# A helical minibinder against an Amycolatopsis transcriptional regulator

The starting design is an 80-residue helical minibinder that lies across the strands and neighboring helices of its target, a helix-turn-helix transcriptional regulator from Amycolatopsis. All structures and binding effects described here are computed predictions, not laboratory measurements.

Target sequence: MSRRITWADAACPIARAADVLGEPWTLLILRDATAGTTRFEDFRSQLGIADNVLTTRLAKLVDRGLLTRLPYRDGGRTRHEYRLTQAGLDALPVLHALGTWGHTHTSSDAGPTTLVHSRCGQPTRPGPKCDSCGKPLAATDLAWRGSWLGEDDVPLAEPVG

Starting binder sequence: SERERRDDELEEELVELLGEANGFIVYDYFDSLYDRAEKAGGSFTPEQREQAVETFLEEHPEFKDNFPEEAKEAARELLQ

Structure prediction before any mutation:
Amino acid sequence: MSRRITWADAACPIARAADVLGEPWTLLILRDATAGTTRFEDFRSQLGIADNVLTTRLAKLVDRGLLTRLPYRDGGRTRHEYRLTQAGLDALPVLHALGTWGHTHTSSDAGPTTLVHSRCGQPTRPGPKCDSCGKPLAATDLAWRGSWLGEDDVPLAEPVG
Amino acid sequence: SERERRDDELEEELVELLGEANGFIVYDYFDSLYDRAEKAGGSFTPEQREQAVETFLEEHPEFKDNFPEEAKEAARELLQ
Repeated sequence: MSRRITWADAACPIARAADVLGEPWTLLILRDATAGTTRFEDFRSQLGIADNVLTTRLAKLVDRGLLTRLPYRDGGRTRHEYRLTQAGLDALPVLHALGTWGHTHTSSDAGPTTLVHSRCGQPTRPGPKCDSCGKPLAATDLAWRGSWLGEDDVPLAEPVG
Repeated sequence: SERERRDDELEEELVELLGEANGFIVYDYFDSLYDRAEKAGGSFTPEQREQAVETFLEEHPEFKDNFPEEAKEAARELLQ
């Protein structure tokens, strides 16, 4: 494999962020992780992603500290789940902005994917206060809403550690 | 269980041989492959295990020059 240029050492923080987040599968894995997906098979089936691509992307997210890989026992076997960290959850405003941009600037018959304040039921940007009701927001107060997610809002995953 | 101990030992071996990140990549790839086969009621013949390693290396050319025989054996054992 030839040596590739990486943005990990760039002066611009947008370039460093792009080095971590600038791959479509990586963004979609983080979206699903914020929606509570933790198990390899669930990521794979929900995204339709090839095994080799998924393993590489999850490993990168763990190496960069956005997910943490934790063992669990299942059916007499050691399996692993990938739990969202606080650094991973801090990507939520990026995912929200991508959803807003995508809804506005790309073609779709589907409605938007939005964040909602669980208690008031209204849309809000991620931030310290709800855009609709003005009450303080913790990440645990937010859920994803969108027609492709079904009828129920999907609460954000609580980060580990 | 004996299987859990084996799994832990194989992961430790892969990490020792390939480094932590690469060991986890290999472990999770082959563990997921085993899980899908088991849930479908199937298993791997020795020939299918060898083919799975070859498929992995074709899909991950970055490993091709740095994947010792001991790592291939550990990967095959994850499919047993």

The binder's first helix meets the target's strands, where binder Asp8 and Glu11 form salt bridges with target Arg73 and Arg69, respectively. The second helix supplies most of the interface, presenting acidic side chains to target Arg69, Arg77 and Arg79 while also resting against Phe40, Thr55 and Ala59. The third helix and the loop after it touch target Asn52.

## The third helix and target Asn52

The substitution E59T, at the end of the binder's third helix, is predicted to leave binding about the same. Glu59 rests against target Asn52, and threonine keeps that contact while adding a hydrogen bond from its backbone. Binder His60 also gains a hydrogen bond to target Thr55. These additions bring no clear benefit, so the starting design remains the reference, the best design so far and the basis for the next variant.

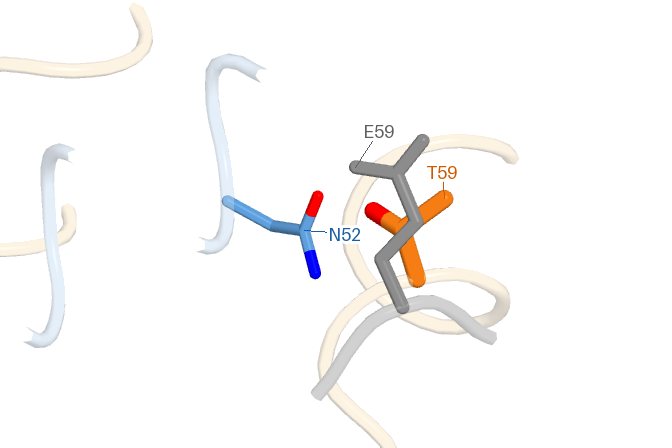
E59T beside target Asn52, with the old side chain in gray, the new one in orange and the target in blue. In every panel, a dashed line is a polar contact in that particular model; the discussion ignores those that don't recur across predictions.

At the same position, E59D is computed to be strongly unfavorable. Where glutamate lies against target Asn52, the aspartate variant cannot be placed reliably, so contacts offer no explanation. Since neutral threonine is tolerated and acidic aspartate is not, charge is probably not what matters here. Glu59 stays.

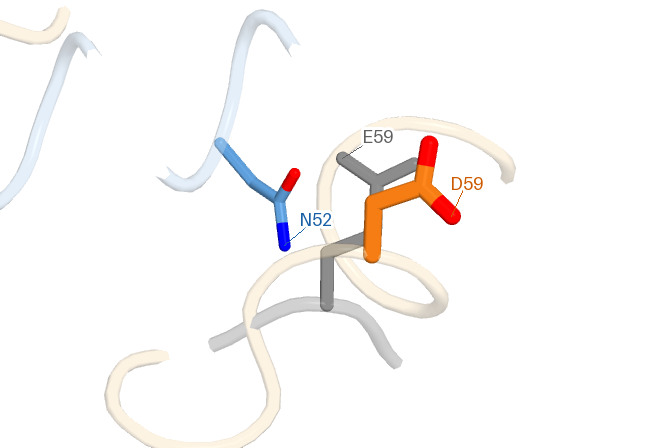
E59D, shown with target Asn52.

## Around target Arg69, Phe40 and the strands

D28I, in the second helix, is predicted to weaken binding and is set aside. Asp28 forms a salt bridge with target Arg69 and a hydrogen bond with target Tyr82. The variant's binding geometry is uncertain, but isoleucine's hydrocarbon side chain can make neither interaction, which plausibly accounts for the loss.

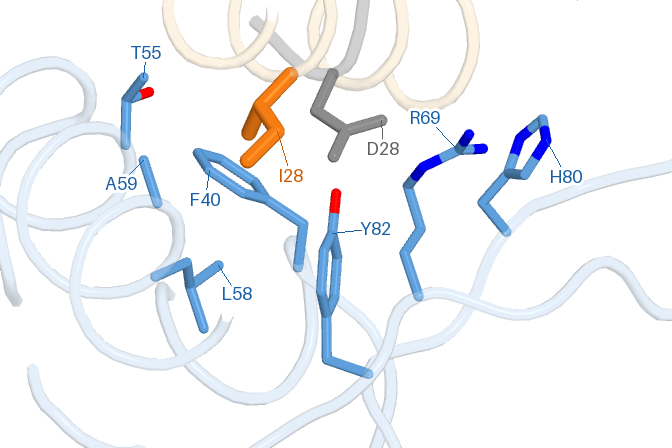
D28I among target residues including Phe40, Arg69, His80 and Tyr82.

One helical turn earlier, F24N is computed to be favorable. Phenylalanine lies against target Arg69, and asparagine keeps that contact while adding a hydrogen bond to it. An amide oxygen is a good acceptor for arginine's guanidinium group, so the smaller polar residue may suit this charged patch better. The variant with Asn24 becomes the reference.

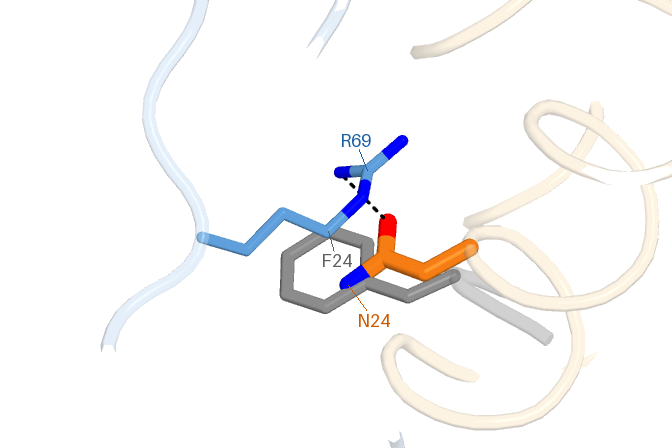
F24N next to target Arg69.

Lengthening an acid in the middle of the second helix, D31E, is predicted to weaken binding greatly. Both aspartate and glutamate form salt bridges with target Arg77 and Arg79 and lean on Arg79. The variant even gains interactions with target Arg77 from binder Asp7 and the backbone of binder Leu78. The contacts do not explain the penalty, a reminder that keeping salt bridges does not guarantee a harmless substitution. Asp31 is retained.

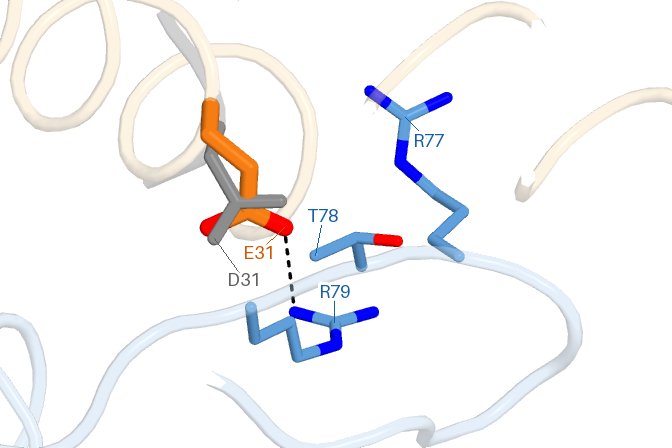
D31E with target Arg77, Thr78 and Arg79.

Next door, S32R is predicted to strengthen binding. Serine and arginine both touch target Phe40, though the longer side chain may offer the ring more surface. The surroundings shift as well: binder His60 gains contact with target Thr55, while binder Tyr29 and Arg36 stop packing against target Asp51 and Arg44, respectively. The source of the gain is unclear, but Arg32 enters the reference.

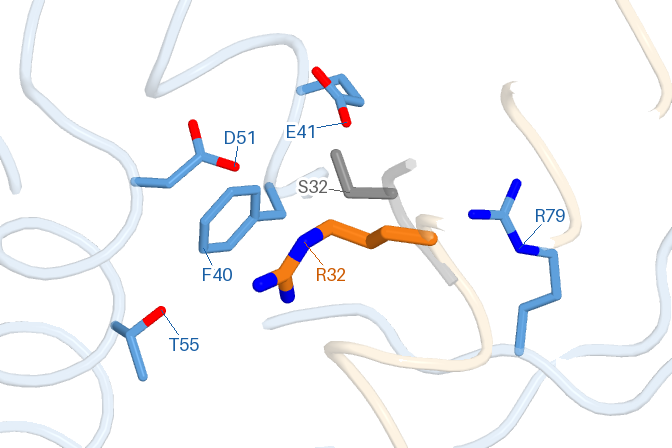
S32R with target Phe40, Glu41, Asp51, Thr55 and Arg79.

Replacing that arginine, R32N, is computed to be roughly neutral. Asparagine still touches target Phe40 and adds a hydrogen bond to target Arg79. Binder Asp28 and Glu59 also gain packing against target Arg69 and Asn52, respectively. A long, positive side chain thus appears dispensable here, although without a clear gain the reference keeps Arg32.

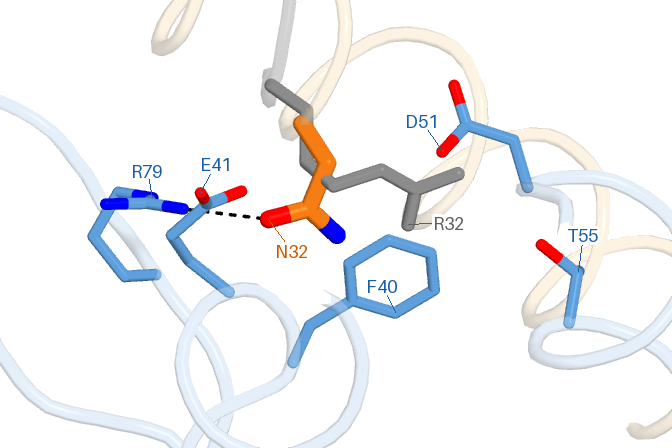
R32N with target Phe40, Glu41, Asp51, Thr55 and Arg79.

On the first helix, E11L is predicted to weaken binding severely. Glu11 makes a salt bridge with target Arg69 and a hydrogen bond with target His80, and no dependable bound arrangement emerges with leucine. As at position 28, the likely cost is trading a carboxylate for a nonpolar group that cannot satisfy these polar partners. The substitution is dropped.

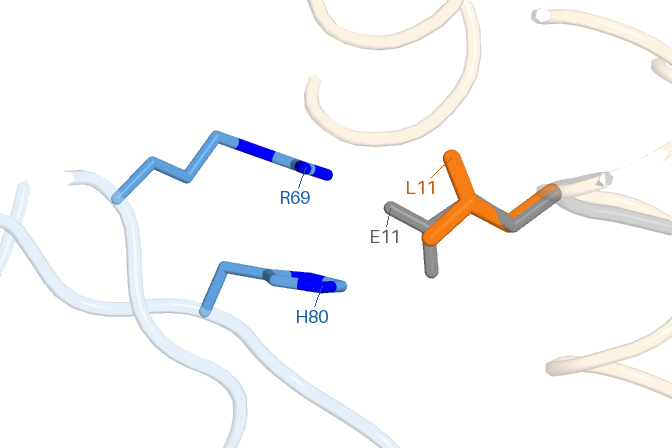
E11L laid onto the earlier design's pose, with target Arg69 and His80.

Back on the second helix, N24Q makes little difference to predicted binding. Glutamine stays against target Arg69 but lacks asparagine's hydrogen bond. This refines the reading of F24N: its benefit may come more from replacing the aromatic ring with a polar amide than from that particular bond. Asn24 remains in the reference.

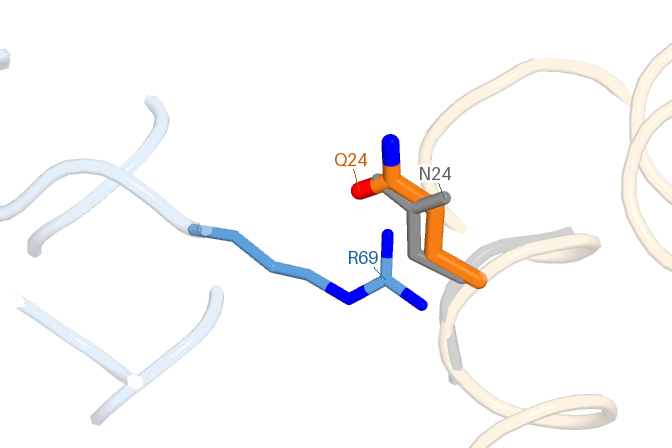
N24Q beside target Arg69.

## Along the second helix, from target Ala59 to Arg79

A21Y, near the start of the second helix, is computed to be favorable. Alanine has no consistent contact with the target, whereas tyrosine reaches Ala59 and Asp63 on a target helix. The large ring probably extends the interface over surface that a methyl group cannot cover. Tyr21 is carried forward with Asn24 and Arg32.

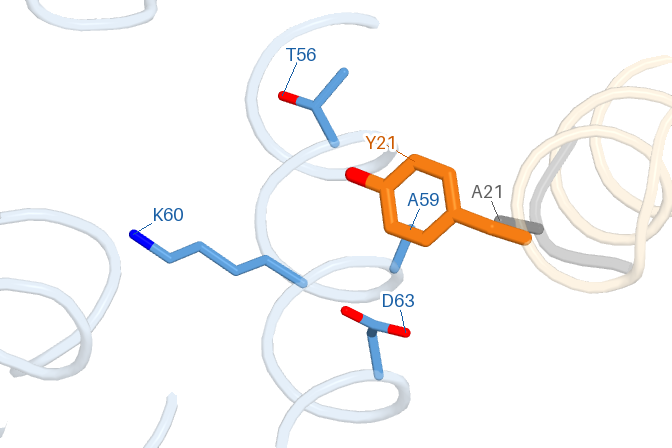
A21Y with target Thr56, Ala59, Lys60 and Asp63.

A large weakening of binding is predicted for D31N. Asparagine resembles aspartate in shape but has no charge, and the salt bridges to target Arg77 and Arg79 give way to hydrogen bonds with Arg77 and the Thr78 backbone. Binder Asp35 also loses its packing against both arginines. These losses may outweigh a new salt bridge between binder Asp7 and target Arg77, although D31E shows that charge cannot be the whole story. Asp31 stays.

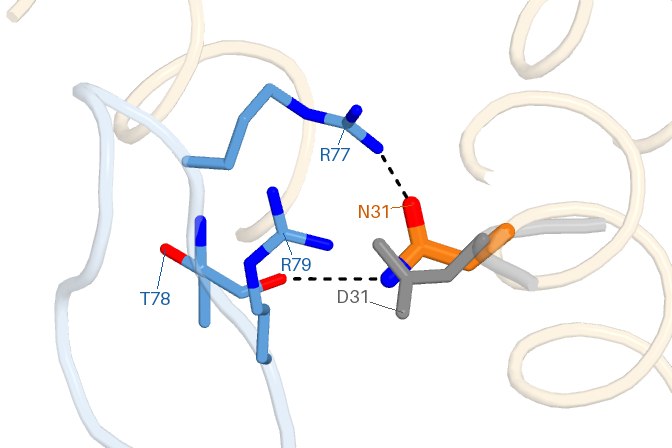
D31N with target Arg77, Thr78 and Arg79.

A turn further along, Y34Q is computed to have no appreciable effect. Glutamine rests against target Arg77 as tyrosine does, suggesting that this contact does not require an aromatic ring. Binder Asp35 stops packing against that arginine and the like-charged binder Arg3 comes near it, with little net consequence. The reference retains Tyr34.

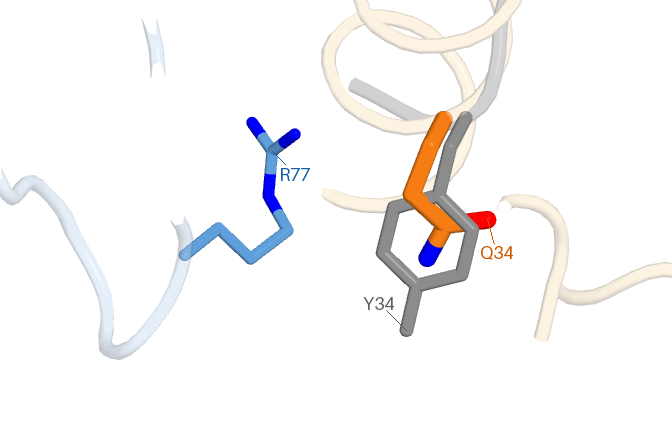
Y34Q beside target Arg77.

With D28E, predicted binding is essentially unchanged. Glutamate preserves the salt bridge to target Arg69, packs against it, and hydrogen-bonds to target His80 in place of Tyr82. Binder Tyr21 also picks up contact with target Lys60. Taken with D28I, this suggests that position 28 benefits from an acid but accepts either length. Asp28 is kept.

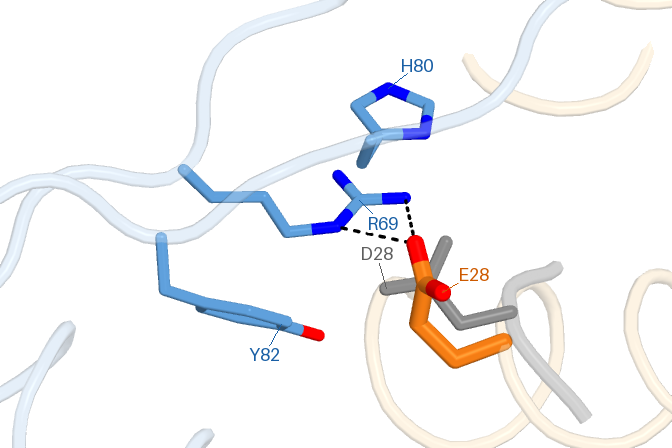
D28E with target Arg69, His80 and Tyr82.

D31M is computed to be about neutral. Methionine gives up aspartate's salt bridges and instead lies against target Arg77 and Arg79. Target Arg77 trades its salt bridge with binder Asp35 for one with binder Asp7, and binder Ser1 loses its hydrogen bond to target Gly76. Nonpolar packing along the arginines may compensate for the missing charge in a way that asparagine cannot. Neither charge nor length alone accounts for the substitutions at this position, and the reference keeps Asp31.

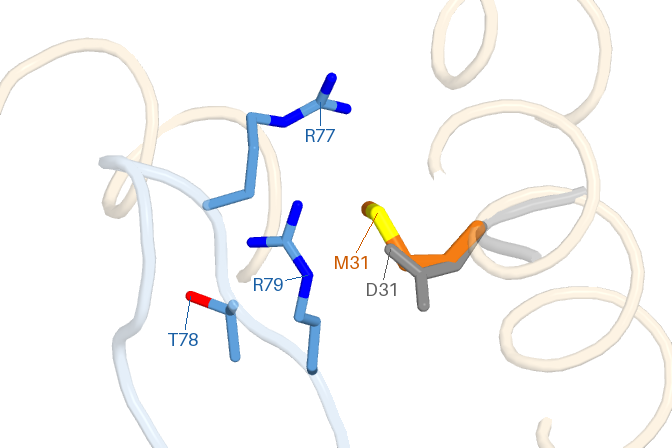
D31M with target Arg77, Thr78 and Arg79.

R32N, now made in the reference containing Tyr21, is predicted to strengthen binding. Arginine here touches target Phe40 and hydrogen-bonds to target Thr55, while asparagine keeps the Phe40 contact and bonds to target Arg79. Binder Tyr29 and Glu59 gain contact with target Asn52, and binder His60 loses contact with Thr55. A neutral amide may suit the neighborhood of Arg79, but the same bond brings no clear gain in the earlier R32N variant. The two backgrounds differ only by A21Y, so the effect seems to depend on context, by a route the contacts do not establish. Asn32 is adopted.

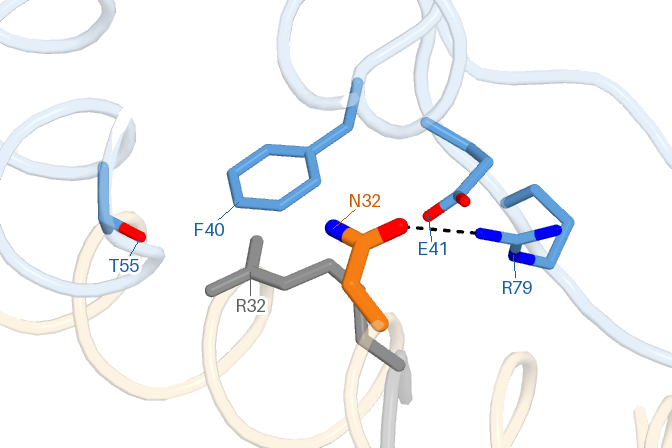
R32N with target Phe40, Glu41, Thr55 and Arg79.

## The interface as a whole

The best design overall carries A21Y, F24N and S32N, and it is computed to be far more favorable than the starting design.

Final binder sequence: SERERRDDELEEELVELLGEYNGNIVYDYFDNLYDRAEKAGGSFTPEQREQAVETFLEEHPEFKDNFPEEAKEAARELLQ

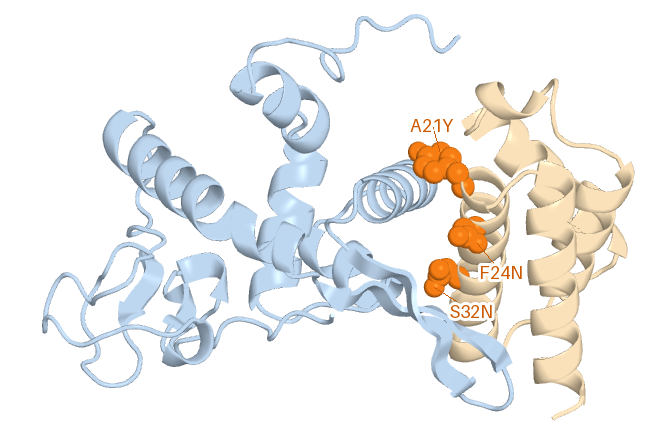
The final complex, with the target in pale blue, the binder in pale orange and the side chains that differ from the start as orange spheres.

The predictions favor a binder that turns an acidic face toward the target's arginine-rich strands. Binder Glu11 and an acid of either length at position 28 pair with target Arg69, and the branched nonpolar replacements tried there are best avoided. Binder Asp31 engages target Arg77 and Arg79. Methionine is tolerated in its place, but the seemingly conservative glutamate and asparagine are predicted to weaken binding greatly. Binder Asp8, Asp35 and Glu38 add further salt bridges, though no variant tests their contribution.

Around these charged anchors, the predictions favor tyrosine at binder position 21 to reach target Ala59 and Asp63, a polar amide at 24 beside target Arg69, and, with Tyr21 present, asparagine at 32 against target Phe40 and Arg79. Binder position 34 accepts tyrosine or glutamine. At position 59, glutamate and threonine are computed to serve about equally well, while aspartate is one to avoid.